Biochemist: Our target is a bAvd-like domain-containing protein from the Parcubacteria group, and the binder is an antibody Fv, numbered sequentially along each chain.

Target: MINDPNKLSGQFSIDIPIFKKTYDFMREFYIFELDFPKKDRYTLGQRCEFYIVDILEGIMMAAQTEKSRKLQILEGVSNKLDLLKVFIRLSADLKILSDKRYVVCQNHLQEIGRMLGGWIRSVRE

Starting Fv: VH: EVQLVQSGAEVKKPGESLKISCKGSGYIFGRRKLGWVRQMPGKGLEWMGLIYLSWNFIEYSPSFQGQVTISADKSITTAYLQWSSLKASDTAMYYCARTGFLFLGYLESWGQGTLVTVSS VL: DIVMTQTPLSSPVTLGQPASISCRSSQSLVLYEIFTHLSWLQQRPGQPPRLLIYEASKRYSGVPDRFSGSGAGTDFTLKISRVEAEDVGVYYCMQSKKYPYTFGGGTKVEIK

Predicted complex (target, then binder):
Amino acid sequence: MINDPNKLSGQFSIDIPIFKKTYDFMREFYIFELDFPKKDRYTLGQRCEFYIVDILEGIMMAAQTEKSRKLQILEGVSNKLDLLKVFIRLSADLKILSDKRYVVCQNHLQEIGRMLGGWIRSVRE
Amino acid sequence: EVQLVQSGAEVKKPGESLKISCKGSGYIFGRRKLGWVRQMPGKGLEWMGLIYLSWNFIEYSPSFQGQVTISADKSITTAYLQWSSLKASDTAMYYCARTGFLFLGYLESWGQGTLVTVSS
Amino acid sequence: DIVMTQTPLSSPVTLGQPASISCRSSQSLVLYEIFTHLSWLQQRPGQPPRLLIYEASKRYSGVPDRFSGSGAGTDFTLKISRVEAEDVGVYYCMQSKKYPYTFGGGTKVEIK
């Protein structure tokens, strides 16, 4: 169908699926946070939210920026994704996030990571 | 309360350098994009560029690339707009403005403006 | 660059009557099927611009409800339901979807 969001300019807009997947993860993480103890929601949970928002902003900045300057931004997004993975793992280690929900989060973050890696490679080529 | 306080009006001659400032308060400096907007006398608004310190990111409008320098000093929560050699056509009101939440890019908070007059 | 075309250039209005300002973008301002990167600014005489509307239709905090924004894609409208004396000034649309950010040419609202 011609309305595929990945074909906005007659070629794939690689940022669209990464953004949508990260945005969906943010909504799901917010739901998981409802079950965090109140203390952890305002510390660990909030820190995760900040990283997710930073990743979304970085994706948008890279999309708005000319190719020659995208790499620095995308490497910053990659670093924030790695930090998010650490805090999600910590949440599971502390039994704040169930093992089942941890697997859900990890699957989302790995998919986002694969797409981001593809974007970074395309900018380098 | 978010405030952007700009340096005072300037009267300069062509060829002189100038650095005007925009001091932010009431938010975590660098966690939002801070843009510069020019308004020539009797004219509309022109986006000059922005700085986003959290991302080590500066973007210039093509019309202003190489004509001005945007910078900031996080330790005193202050952004700068700088000319190395002013022209009479640089006579204008200059605003700093901070973007709102997230990547939406709308200009949420505005400084009071700095009038720059460049004349022989 | 995304070109923003604003009409009318001037809108003289009788006090208490509605005003309507149109803005057209050269490209869709919808991003990710979720966000519309269109905002409206007001500049009263002798004052800096101030934000009225963001995301095409969302009224910024402290803005009177007589201001409303509408539109989608490339065609947008700012309406003032009952113009008051304090509404005199120049109104700008702005896009923030793609660098460089760009403004419409402005619409002067004045009391006739």

Where is the site?

Structural biologist: It is a helical surface where target Phe19, Tyr23, Met60 and Met61 lie among polar residues such as Lys20, Asp54, Glu57 and Gln64. All the structures and effects we discuss are model predictions, untested by experiment.

Biochemist: Is light Phe35→Tyr a gain-of-affinity swap?

Structural biologist: No, predicted affinity falls. In CDR-L1, phenylalanine rests against target Phe19 and Tyr23, whereas tyrosine keeps only Phe19. The added hydroxyl may suit this aromatic patch poorly.

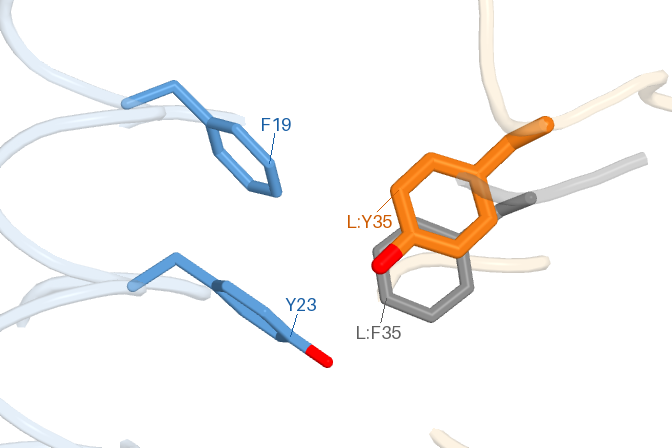
Light Phe35→Tyr beside target Phe19 and Tyr23, with the old side chain gray, the new one orange and target residues blue. Here and below, any dashes link polar atoms that lie close in one sampled model; a bond that most other predictions lack is treated as absent in the text.

Biochemist: Predict the consequence of light Tyr32→Met/Ser96→Thr for target engagement.

Structural biologist: Probably no change, so the parent stays. Methionine loses the hydrogen bond to target Asp15 but still covers Ile16, Phe19 and Met60. In CDR-L3, threonine preserves the backbone hydrogen bond to target Gln64.

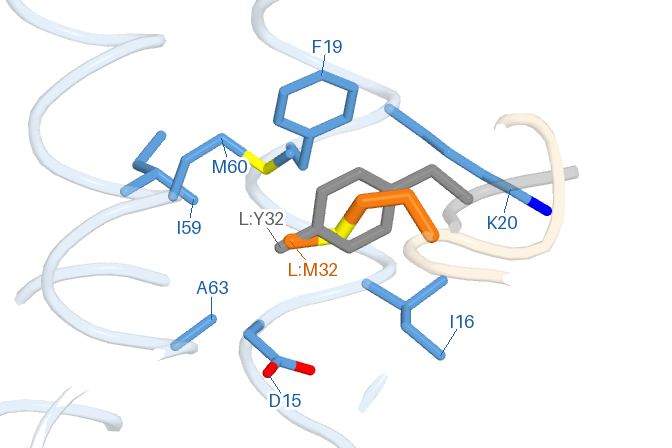
Light Tyr32→Met with target Asp15, Ile16, Phe19 and Met60.

Biochemist: Would light Ile34→Met bind better or worse than the parent?

Structural biologist: Better, by prediction, and this design becomes the parent. Isoleucine has no stable target contact, while methionine reaches target Tyr23, probably because it is longer and more flexible.

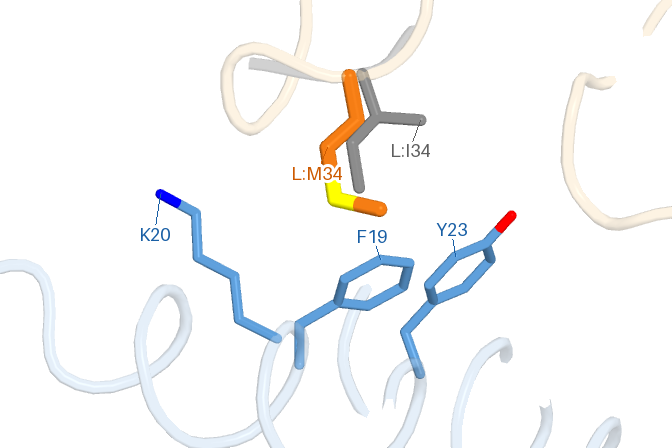
Light Ile34→Met with target Phe19, Lys20 and Tyr23.

Biochemist: Does heavy Trp55→Asn/light Tyr99→Gln raise affinity?

Structural biologist: No, modelled affinity drops sharply. The CDR-H2 tryptophan spreads across target Asp54, Gly58, Met61, Ile73, Gly76, Val77 and Lys80; asparagine only grazes Met61. Light Gln99 also loses the backbone bond to target Gln64, so both swaps may contribute.

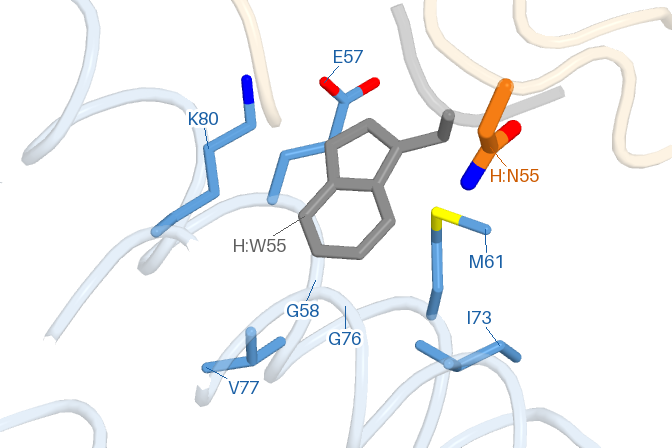
Heavy Trp55→Asn with target Gly58, Met61, Ile73 and Val77.

Biochemist: What should heavy Trp55→His alone do to engagement?

Structural biologist: Probably weaken it. Histidine hydrogen-bonds to the target backbone at Asp54 and Gly58 but gives up Ile73, Gly76, Val77 and Lys80. Those bonds apparently cannot replace the broad indole surface.

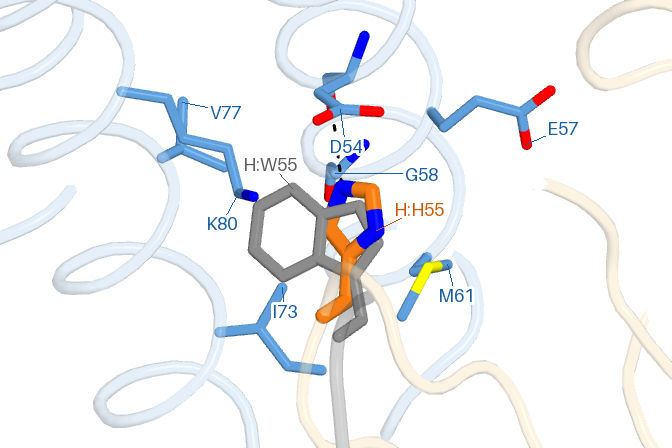
Heavy Trp55→His with target Asp54, Gly58, Met61 and Lys80.

Biochemist: Would heavy Tyr52→Lys/Ile58→Leu bind better or worse?

Structural biologist: Worse than the parent, the model says. Lysine forms a salt bridge with target Glu57 but loses the ring's contact with Met61, while leucine retains the backbone bond to target Arg69. Burying a charge may be costly, though neither swap is isolated.

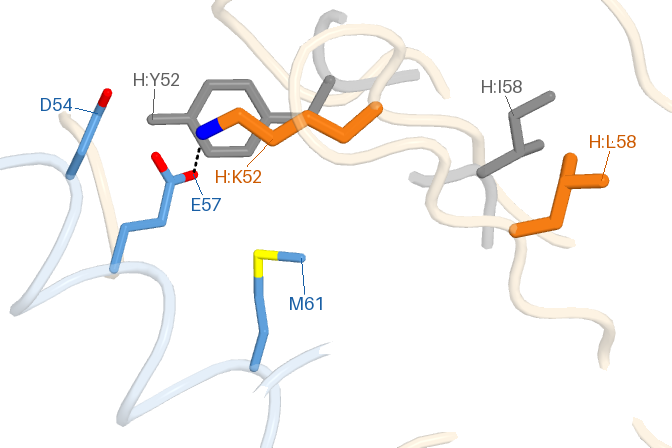
Heavy Tyr52→Lys/Ile58→Leu with target Asp54, Glu57 and Met61.

Biochemist: Is there an affinity gain from heavy Ile28→Val/Trp55→Ser?

Structural biologist: No, computed affinity declines. Heavy position 28 makes no lasting contact either way, and serine merely brushes target Met61 and Lys80. The missing indole is the likelier cause.

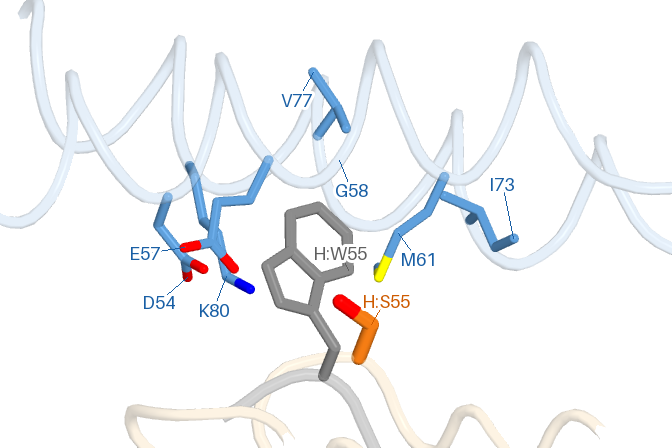
Heavy Trp55→Ser with target Met61, Ile73, Val77 and Lys80.

Biochemist: Predict engagement for heavy Tyr52→Ser/Phe57→Tyr.

Structural biologist: Probably unchanged, and the parent stays. Serine gives up target Glu57 and Met61. Heavy Tyr57 keeps target Met61 and Ile73, leans on Arg69 and hydrogen-bonds to Thr65, so gain and loss may cancel.

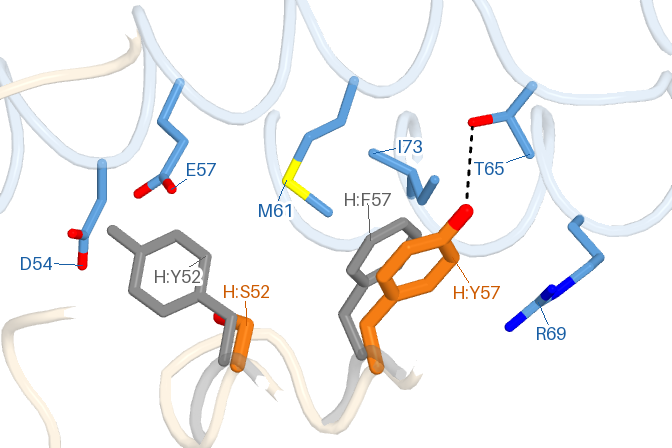
Heavy Tyr52→Ser/Phe57→Tyr with target Glu57, Met61, Thr65 and Arg69.

Biochemist: How would heavy Arg31→Tyr/light Tyr32→Phe compare with the parent?

Structural biologist: It is expected to bind worse. In CDR-H1, a salt bridge to target Asp54 gives way to contact with Phe50. Light Phe32 adds target Ile59 and Ala63 but cannot hydrogen-bond to Asp15. The extra nonpolar contact seems not to repay the polar losses.

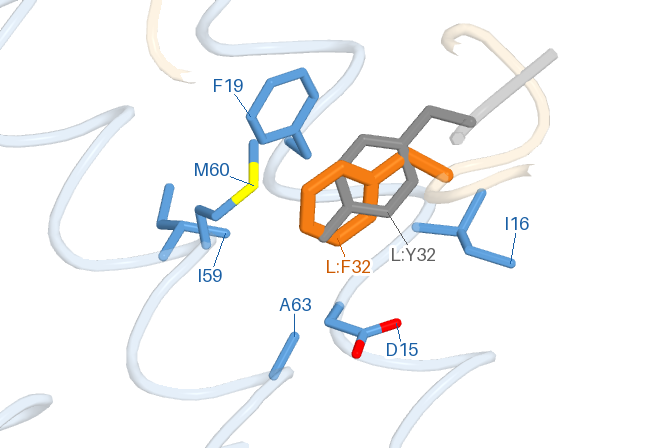
Light Tyr32→Phe with target Asp15, Phe19, Ile59 and Ala63.

Biochemist: Does light Phe35→Ile improve affinity?

Structural biologist: No, it reduces predicted affinity. Like tyrosine, isoleucine holds target Phe19 but loses Tyr23, suggesting that this position needs the phenyl ring's shape as well as its hydrophobicity.

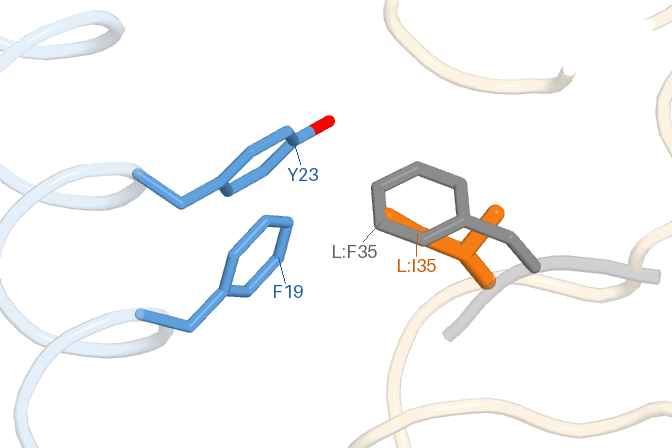
Light Phe35→Ile with target Phe19 and Tyr23.

Biochemist: What happens to engagement with light Tyr32→Ile/Phe35→Val?

Structural biologist: It is predicted to be much weaker. Isoleucine loses target Asp15 and Ile16, and valine holds neither Phe19 nor Tyr23. The Fv shifts, breaking light Glu33's salt bridge to target Lys20 and light Met34's contact with target Tyr23. Together, the rings may brace CDR-L1.

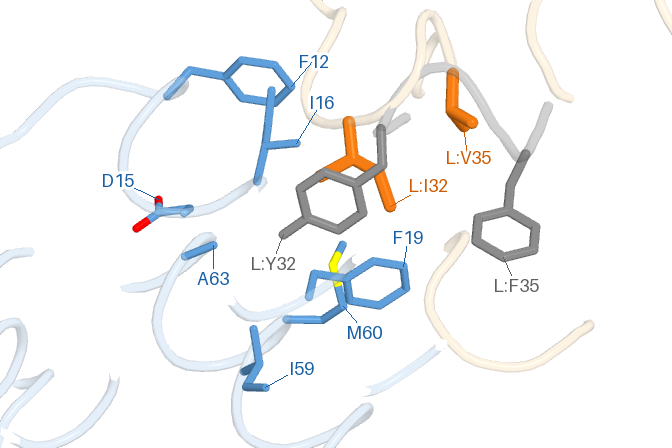
Light Tyr32→Ile/Phe35→Val with target Asp15, Ile16, Phe19 and Met60.

Biochemist: Would heavy Phe103→Lys bind better or worse?

Structural biologist: Worse, in the model. This CDR-H3 ring nestles among target Phe19, Leu56 and Met60, and lysine retains only Met60. A charge probably fits such a hydrophobic patch badly. Heavy Lys33 also loses its salt bridge to target Glu57.

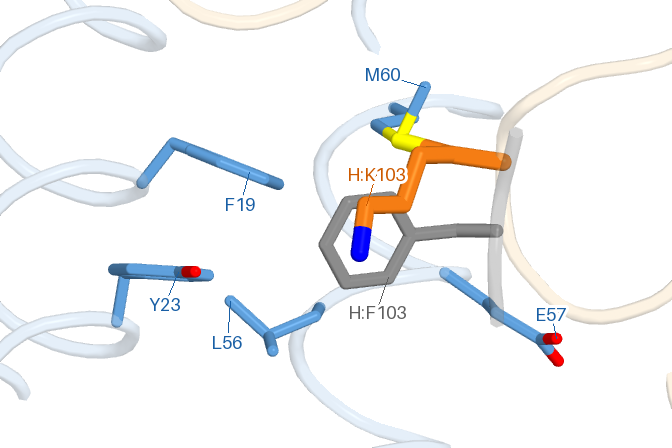
Heavy Phe103→Lys with target Phe19, Leu56 and Met60.

Biochemist: Is light Lys98→Leu/Tyr99→Ser a gain-of-affinity pair?

Structural biologist: Yes, predicted affinity improves, making this design the parent. Leucine settles against target Gln64, which lysine only skims. Serine loses the ring's packing but keeps the backbone bond to Gln64. Elsewhere, heavy Trp55 gains a hydrogen bond to target Glu57, while heavy Glu59 loses its salt bridge to target Arg69. CDR-L3 may fit better, but neither swap can take sole credit.

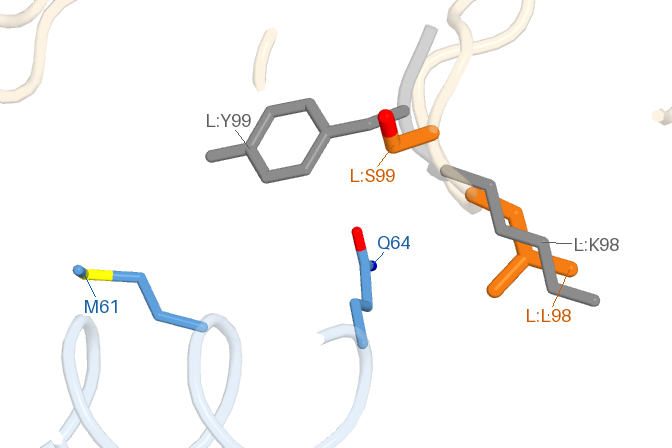
Light Lys98→Leu/Tyr99→Ser with target Met61 and Gln64.

Biochemist: Predict the effect of light Tyr32→Phe/Ser96→Gly on engagement.

Structural biologist: Probably weaker engagement. Phenylalanine gains target Ala63 but again forfeits the Asp15 hydrogen bond, and glycine makes only glancing contact with target Gln64. The earlier methionine design loses that bond without penalty, so the contacts don't fully explain this.

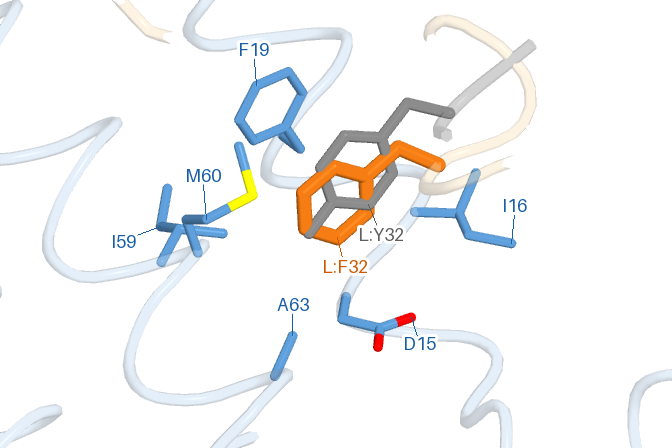
Light Tyr32→Phe with target Asp15, Ile16, Met60 and Ala63.

Biochemist: Which design is best overall?

Structural biologist: The one carrying light Ile34→Met/Lys98→Leu/Tyr99→Ser. It is predicted to be far better than the start, with moderate confidence in its interface.

Its sequence: VH: EVQLVQSGAEVKKPGESLKISCKGSGYIFGRRKLGWVRQMPGKGLEWMGLIYLSWNFIEYSPSFQGQVTISADKSITTAYLQWSSLKASDTAMYYCARTGFLFLGYLESWGQGTLVTVSS VL: DIVMTQTPLSSPVTLGQPASISCRSSQSLVLYEMFTHLSWLQQRPGQPPRLLIYEASKRYSGVPDRFSGSGAGTDFTLKISRVEAEDVGVYYCMQSKLSPYTFGGGTKVEIK

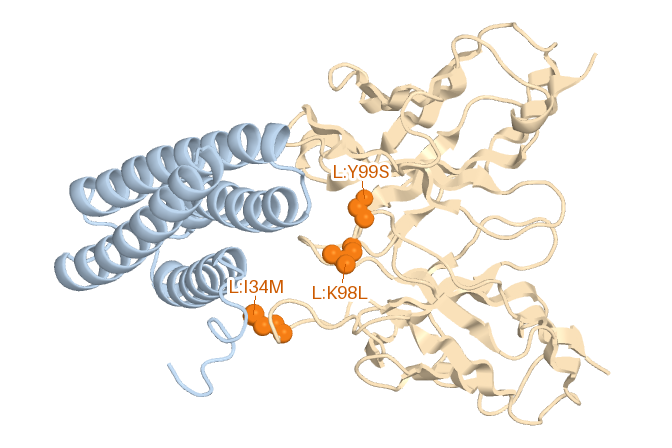
The final complex, with the target pale blue, the binder pale orange and side chains that differ from the start as orange spheres.

Biochemist: So what does this target want from a binder?

Structural biologist: The predictions favor large hydrophobic side chains against its helices: tryptophan at heavy 55 over target Gly58, Met61 and Val77, phenylalanine at heavy 103 by target Phe19 and Met60, and light Met34 and Phe35 against target Tyr23. Around target Gln64, they favor light Leu98 paired with Ser99. Light 32 suits tyrosine, with methionine apparently tolerated. The best design also retains salt bridges from heavy Arg31 to target Asp54 and light Glu33 to target Lys20, though neither is probed alone.

They argue against shrinking heavy Trp55, putting lysine at heavy 103, or adding a hydroxyl to or removing the ring from light Phe35. A new polar bond should not be assumed to repay lost aromatic packing.